Client: The target is a DUF4174 domain-containing protein from Lacinutrix sp.

Target sequence: MRLFIILITFLSLKTIAAQDLKKQQWKHRLLLVLSLDEDNKDYKTQLNYLENSVEDIEERQLVIYKILPNKHQSTLNKNEDNWTEGNQLYQKHMNSKSTFKVVLIGLDGSIKKTRKTPINTEVLFNIIDAMPMRQSEIRKK

Starting binder: DEEYLKELEKDLKAFLKTKEDYKKGLVEAPSKEGLEIIKDLVEEAEKGKVNKKIKKLIKKIRKIEK

Structure prediction before any mutation:
Amino acid sequence: MRLFIILITFLSLKTIAAQDLKKQQWKHRLLLVLSLDEDNKDYKTQLNYLENSVEDIEERQLVIYKILPNKHQSTLNKNEDNWTEGNQLYQKHMNSKSTFKVVLIGLDGSIKKTRKTPINTEVLFNIIDAMPMRQSEIRKK
Amino acid sequence: DEEYLKELEKDLKAFLKTKEDYKKGLVEAPSKEGLEIIKDLVEEAEKGKVNKKIKKLIKKIRKIEK
């Protein structure tokens, strides 16, 4: 009896973490920045590119997810201690034996680009700006 | 262009699935900002030169709108 209750609670927590990305659908574009650890050079390089482009990121409604093996954070600089614990995002999106990965997810929730090396913000923004919904947003300005 | 139309088709299919999933209680409603973007995209596609697959998707979206 108690083992079943514990198992059901555990499954519910994993489902809640997966639902956080689903709640972003039709609200934000996502860039998942996955790394084995915080000292990975590609991870530091990618974050540096993004930190230099904050206004352009916000204009495109792009949210950055920093994803480590057992925690993630959906902000670049506002609360470095505000991490959400969990391994579900890393396990779902990281390849076996990779130490770094970046994934672009569109407003529709589908993966648009995957790289195992840092992506320059110029390349990133060109990919986003070619999307039909982004072009409609630009025309509406 | 062919790549643009492929992405447009994906956007419309994903939106249709989201509306169906919302009716089933499986997902929350899209944000007002997201709905405005897709609404504008559908209106632009209806007026433009699009293929038969996209026209069919727009008709399905119109039938389930509320």
């Amino acid at each position: 009896m108690r083992l079943f209750i514990i198992l059901i609670t555990f499954l519910s927590l994993k489902t809640i973490a997966a639902q956080d990305l689903k709640k972003q659908q039709w609200k934000h574009r996502l860039l998942l920045v996955l790394s084995l650890d915080e000292d990975n050079k590609d991870y530091k390089t990618q974050l540096n590119y993004l930190e230099n482009s904050v206004e352009d990121i916000e204009e495109r409604q792009l949210v950055i997810y920093k994803i480590l093996p057992n925690k993630h954070q959906s902000t670049l600089n506002k609360n470095e201690d505000n991490w959400t614990e969990g391994n579900q995002l890393y396990q779902k999106h990281m390849n076996s034996k990779s130490t770094f990965k970046v994934v672009l997810i569109g407003l529709d929730g589908s993966i648009k680009k995957t790289r195992k090396t840092p992506i320059n913000t110029e390349v990133l923004f060109n990919i986003i700006d070619a999307m039909p919904m982004r072009q409609s947003e630009i025309r509406k300005k | 262009d062919e790549e643009y139309l492929k992405e447009l088709e994906k956007d419309l299919k994903a939106f249709l699935k989201t509306k169906e999933d919302y009716k089933k209680g499986l997902v929350e409603a899209p944000s007002k900002e997201g709905l405005e973007i897709i609404k504008d995209l559908v209106e632009e596609a209806e007026k433009g030169k699009v293929n038969k697959k996209i026209k069919k998707l727009i008709k399905k979206i119109r039938k389930i709108e509320k």

Consultant: All structures and binding effects here are computed, not measured, and may be mistaken.

Client: The first step mutates the binder's first helix with F15N and T18S. Both old residues lie against target W26, and T18 also hydrogen-bonds to it. What happens?

Consultant: Predicted affinity is lower, so the starting design remains the incumbent, our best so far. N15 still touches W26, while S18 keeps the hydrogen bond but loses the packing. The tryptophan probably prefers more nonpolar cover.

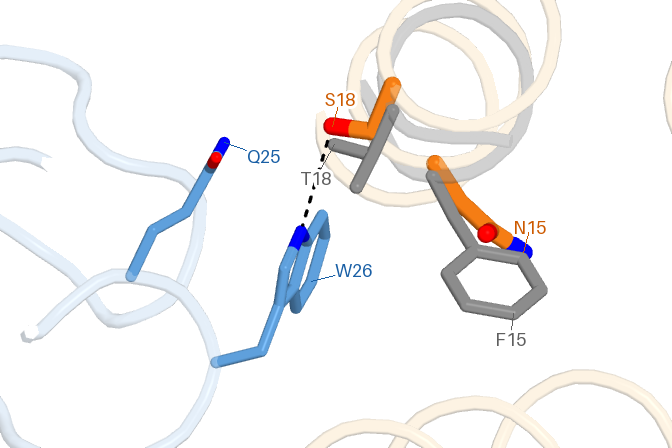
F15N and T18S beside target Q25 and W26, with old side chains gray, new ones orange and target residues blue. These views use one predicted model apiece and draw its polar contacts as dashes; the description keeps to bonds found in a majority of the models.

Client: What about E33M, I37F and L41Q in the second helix? E33 has no stable contact, I37 touches target M133 and E137, and L41 touches target P132 and M133.

Consultant: The calculation disfavors them. M33 reaches target Q61 and L107, F37 keeps only M133, and Q41 trades its packing for a hydrogen bond to target S136. Less cover over P132 and M133 may outweigh the gains.

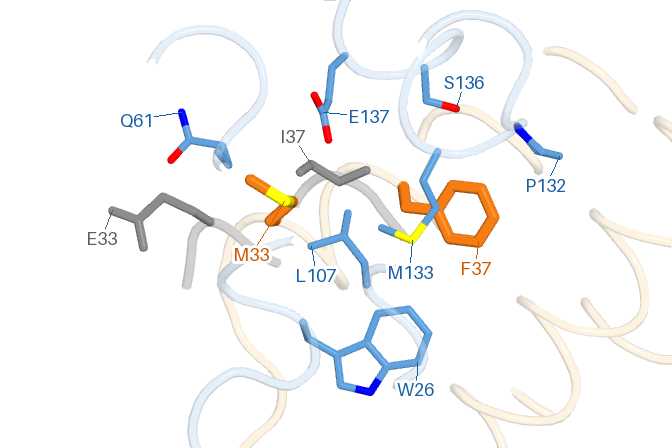
I37F and E33M with target Q61, L107, M133 and E137.

Client: Next come E7Y, S31L and G34F. E7 forms a salt bridge with target K112 and touches P132. S31 hydrogen-bonds to the target's W26 backbone and touches K27, while G34 only grazes W26.

Consultant: The predicted effect is about neutral, and the incumbent stays. Y7 lies against target K112, M131 and P132, L31 against K27, and F34 against W26, K27 and L107. The added packing may just offset the lost salt bridge and hydrogen bond.

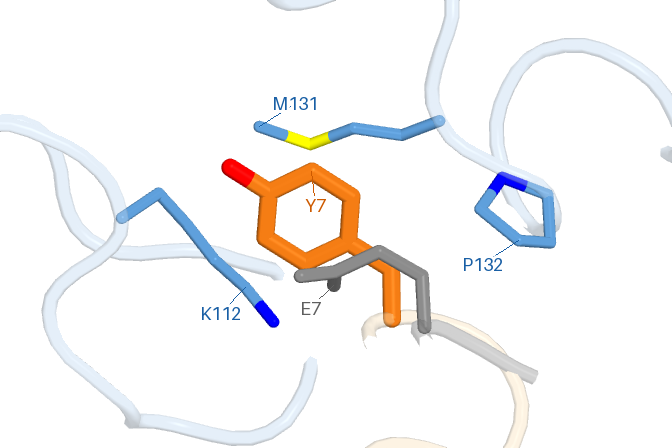
E7Y with target K112, M131 and P132.

Client: And D11L? The aspartate touches target M133 and sits near the like charge of target D108.

Consultant: Predicted affinity is essentially unchanged, so it is not kept. L11 contacts target W26 and M133, while binder E44 loses a hydrogen bond to target S136. Removing the like charge is evidently not enough by itself.

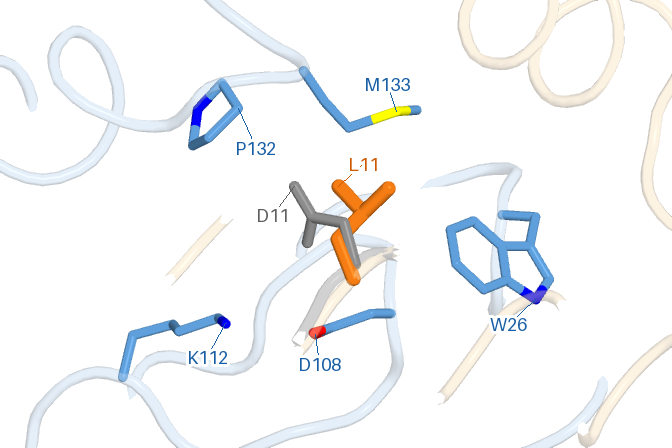
D11L with target W26, D108 and M133.

Client: How does P30W fare? This loop proline rests on target W26.

Consultant: It is inferior by the score. W30 finds no lasting contact with the target. The compact, rigid proline probably fits against W26 in a way the bulkier ring cannot.

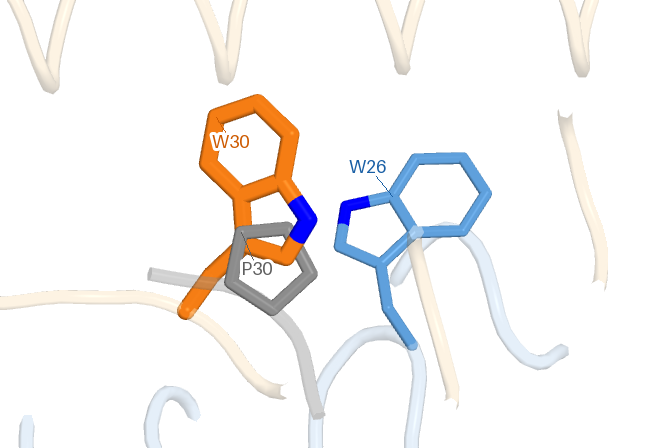
P30W beside target W26.

Client: Take F15D with E28D. F15 packs against target W26, and E28, in the loop, has no regular partner on the target.

Consultant: The predicted effect is strongly negative. No reliable bound arrangement emerges, so there are no new contacts to interpret. Replacing an aromatic neighbor of W26 with a charge is a plausible cause, but E28D may contribute.

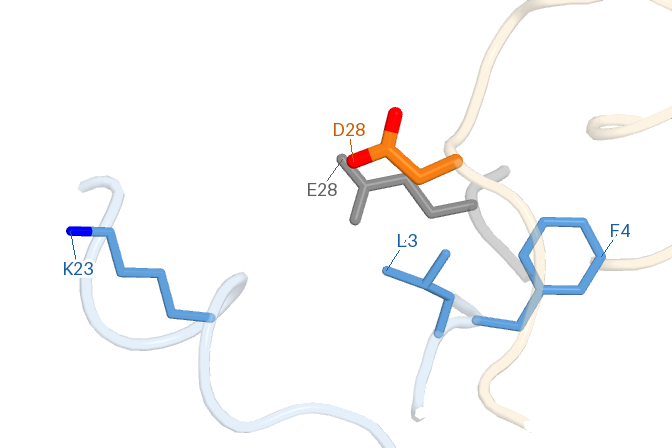
E28D with target L3, F4 and K23.

Client: What does Y4V do? The tyrosine lies against target P132 and Q135.

Consultant: Predicted affinity drops. V4 loses Q135 and hardly reaches P132. Aromatic rings stack well on proline, and valine is probably too short to substitute.

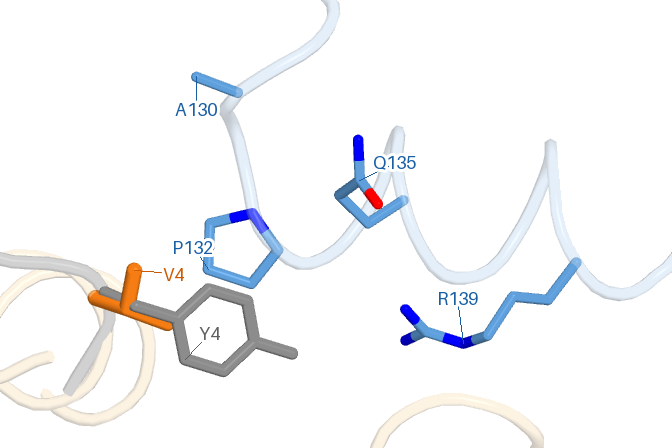
Y4V with target P132 and Q135.

Client: Consider I37V, L41F and E44R. I37 touches target M133 and E137, and L41 touches P132 and M133. E44 hydrogen-bonds to target S136 and pairs with R139.

Consultant: This step is disfavored by the calculation. V37 and F41 keep the same partners, but R44 puts a positive charge beside R139, and binder D40 loses its salt bridge to target K140. The charge reversal is a likely cause, though it is not isolated.

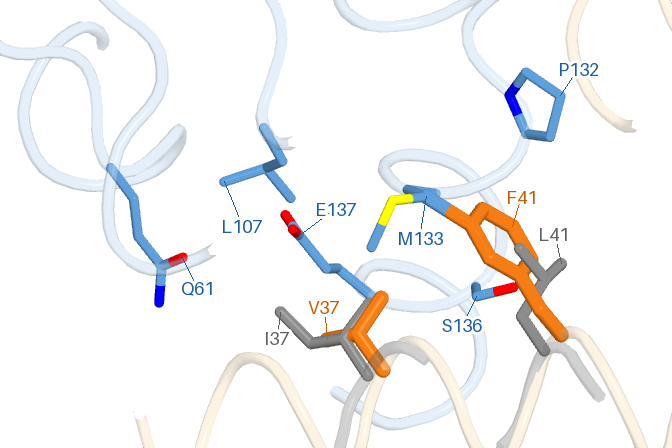
I37V and L41F with target P132, M133 and E137.

Client: Suppose Y4V comes with E28Q. Again Y4 starts on target P132 and Q135, and E28 has no stable contact.

Consultant: The pair is far inferior by the score. V4 only brushes P132, as Q28 does target K23. Since Y4V alone costs less, E28Q seems to add a penalty, which the contacts do not explain.

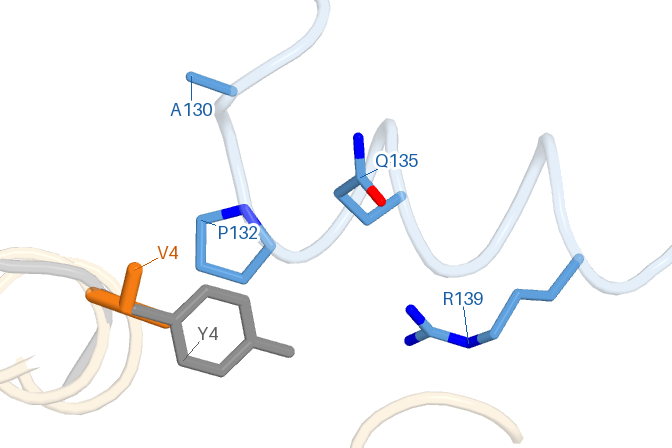
Y4V with target A130, P132, Q135 and R139.

Client: What of Y4H, P30K and D40T? Y4 covers target P132 and Q135, P30 touches target W26, and D40 forms a salt bridge with target K140.

Consultant: Predicted affinity is much lower, and the binder's placement becomes uncertain. Three separate contact points change at once, which may be too much to lose, but their shares are unknown.

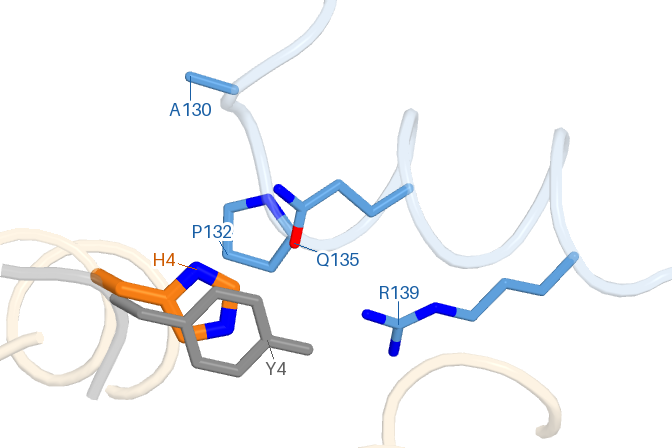
Y4H with target P132 and Q135.

Client: Now D11I with I37L. D11 touches target M133 near D108, and I37 touches target M133 and E137.

Consultant: The calculation favors this pair, which gives us a new incumbent. I11 contacts target W26, D108, P132 and M133, L37 keeps the old partners, and binder I38 now meets W26 and M133. Fuller packing may explain the gain, but neither mutation can be credited alone.

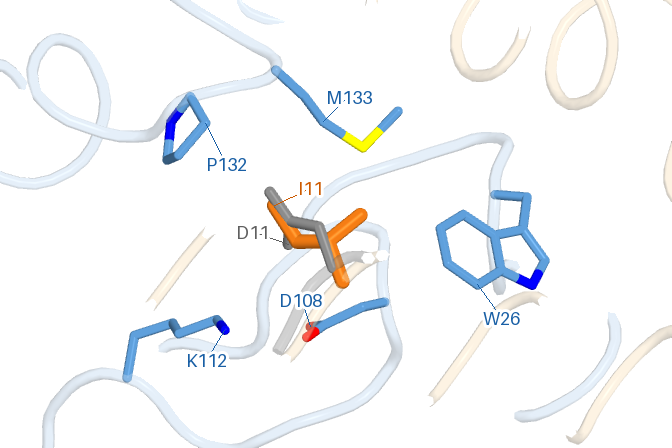
D11I with target W26, D108, P132 and M133.

Client: From there, what about L37M and L41G? L37 touches target M133 and E137, and L41 now touches only P132.

Consultant: They are strongly disfavored by the calculation. M37 shifts to target L107, and G41 makes only glancing contact with M133 and S136. Glycine removes packing and tends to destabilize helices, so both effects may matter.

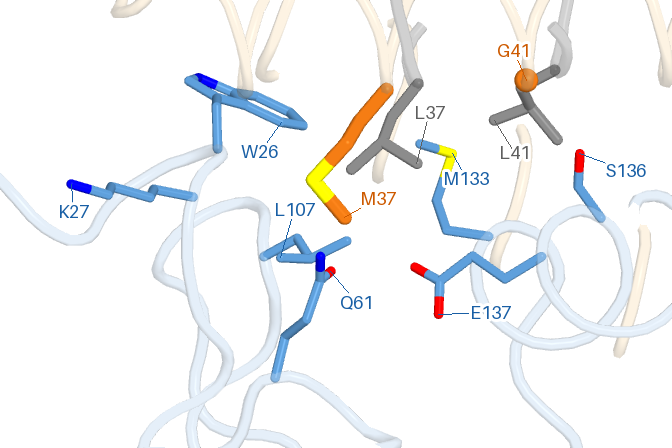
L37M and L41G with target L107, M133, S136 and E137.

Client: And T18E, where the threonine hydrogen-bonds to target W26?

Consultant: Predicted affinity falls sharply. E18 keeps that hydrogen bond, so its own contacts do not explain the drop. A longer, charged side chain may simply sit poorly beside the tryptophan.

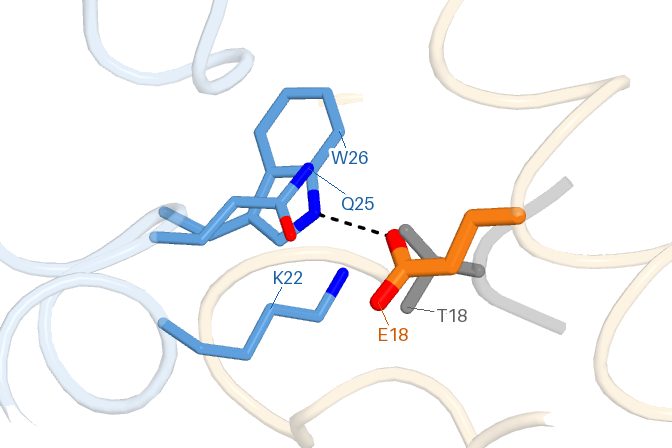
T18E with target K22, Q25 and W26.

Client: What happens with I11E? The isoleucine contacts target W26, D108, P132 and M133.

Consultant: The predicted effect is positive, and E11 joins the incumbent. It gives up W26, keeps the other three and hydrogen-bonds to the M133 backbone. Glutamate is one carbon longer than the original aspartate, which probably lets it pack and also reach that backbone, despite the nearby acidic D108.

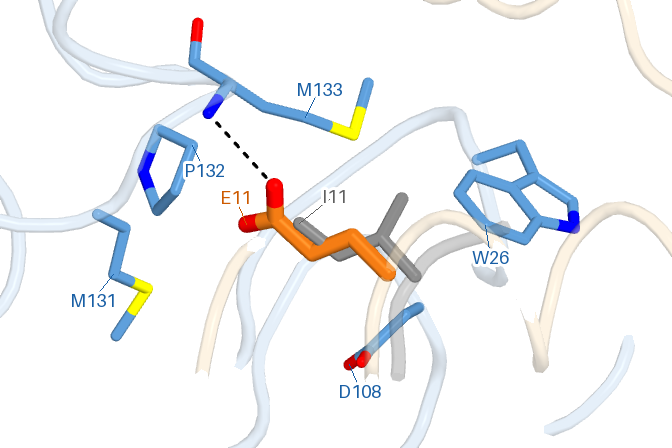
I11E with target D108, P132 and M133.

Client: How about E7S and E11P? E7 pairs with target K112, touches M131 and P132, and lies near D108. E11 has the contacts you just described.

Consultant: By the score, the result is far inferior. S7 scarcely reaches target P132, and P11 only skims W26, D108 and M133. The salt bridge and backbone hydrogen bond both vanish, and proline probably distorts the helix.

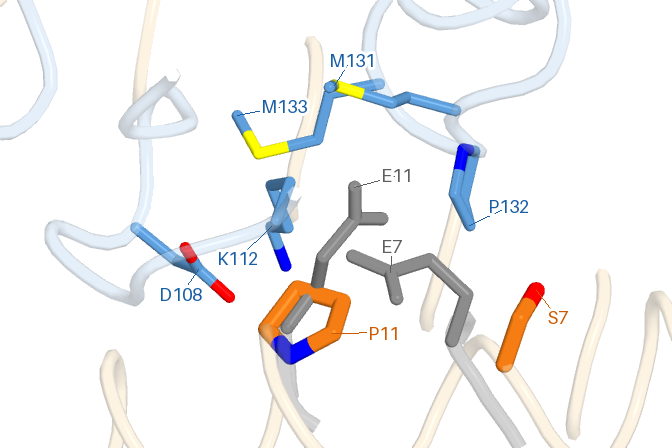
E11P and E7S with target D108, K112, P132 and M133.

Client: Take A14N, S31P and E65L. A14 touches target W26 and D108, and S31 hydrogen-bonds to the W26 backbone and touches K27. E65, in the third helix, has no stable target contact.

Consultant: Predicted affinity is higher, and all three are kept. N14 adds a hydrogen bond to D108, P31 trades its hydrogen bond for packing on W26 while keeping K27, and binder T18 gains a hydrogen bond to target Q25. L65 still has no stable contact. The asparagine's bond and a stiffer loop may both help, but they are not tested separately.

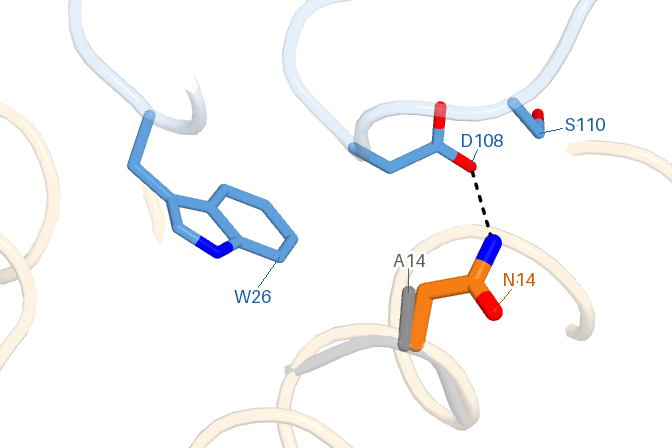
A14N with target W26, D108 and S110.

Client: Which design is best overall?

Consultant: That one, carrying D11E, A14N, S31P, I37L and E65L. It is far superior to the start by the score, and its interface is modelled with confidence.

Final binder: DEEYLKELEKELKNFLKTKEDYKKGLVEAPPKEGLELIKDLVEEAEKGKVNKKIKKLIKKIRKILK

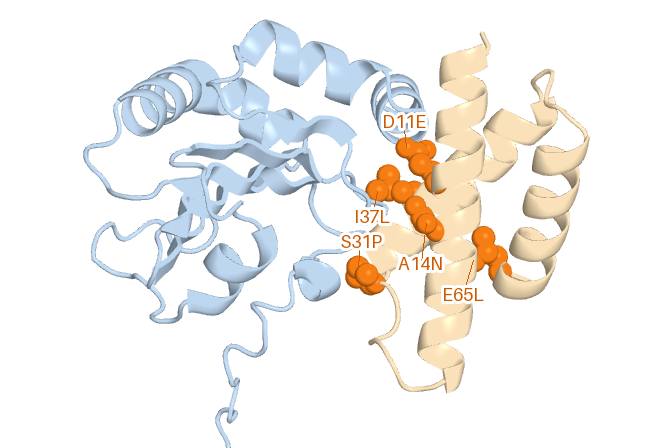
The final complex, with the target pale blue, the binder pale orange and side chains that differ from the start as orange spheres.

Client: So what does this target want from a binder?

Consultant: The predictions favor covering two patches. Around target W26, the best design uses aromatic F15, small T18, compact prolines at 30 and 31, and I38. Around target P132 and M133, it uses aromatic Y4 and aliphatic L8, L37, I38 and L41.

The predictions also favor well-placed polar groups: binder E11 reaching the M133 backbone, N14 bonding to target D108, and E7 and E44 facing target K112 and R139. The case for E11 and Y4 is clearest, since single mutations test them.

They disfavor valine at binder position 4, glutamate at 18 and tryptophan at 30. Less certainly, because other mutations come along, they argue against polar residues at 15, glycine or glutamine at 41, proline at 11, a positive charge at 44 and changes to E28. Extra hydrophobic contact alone does not reliably raise predicted affinity.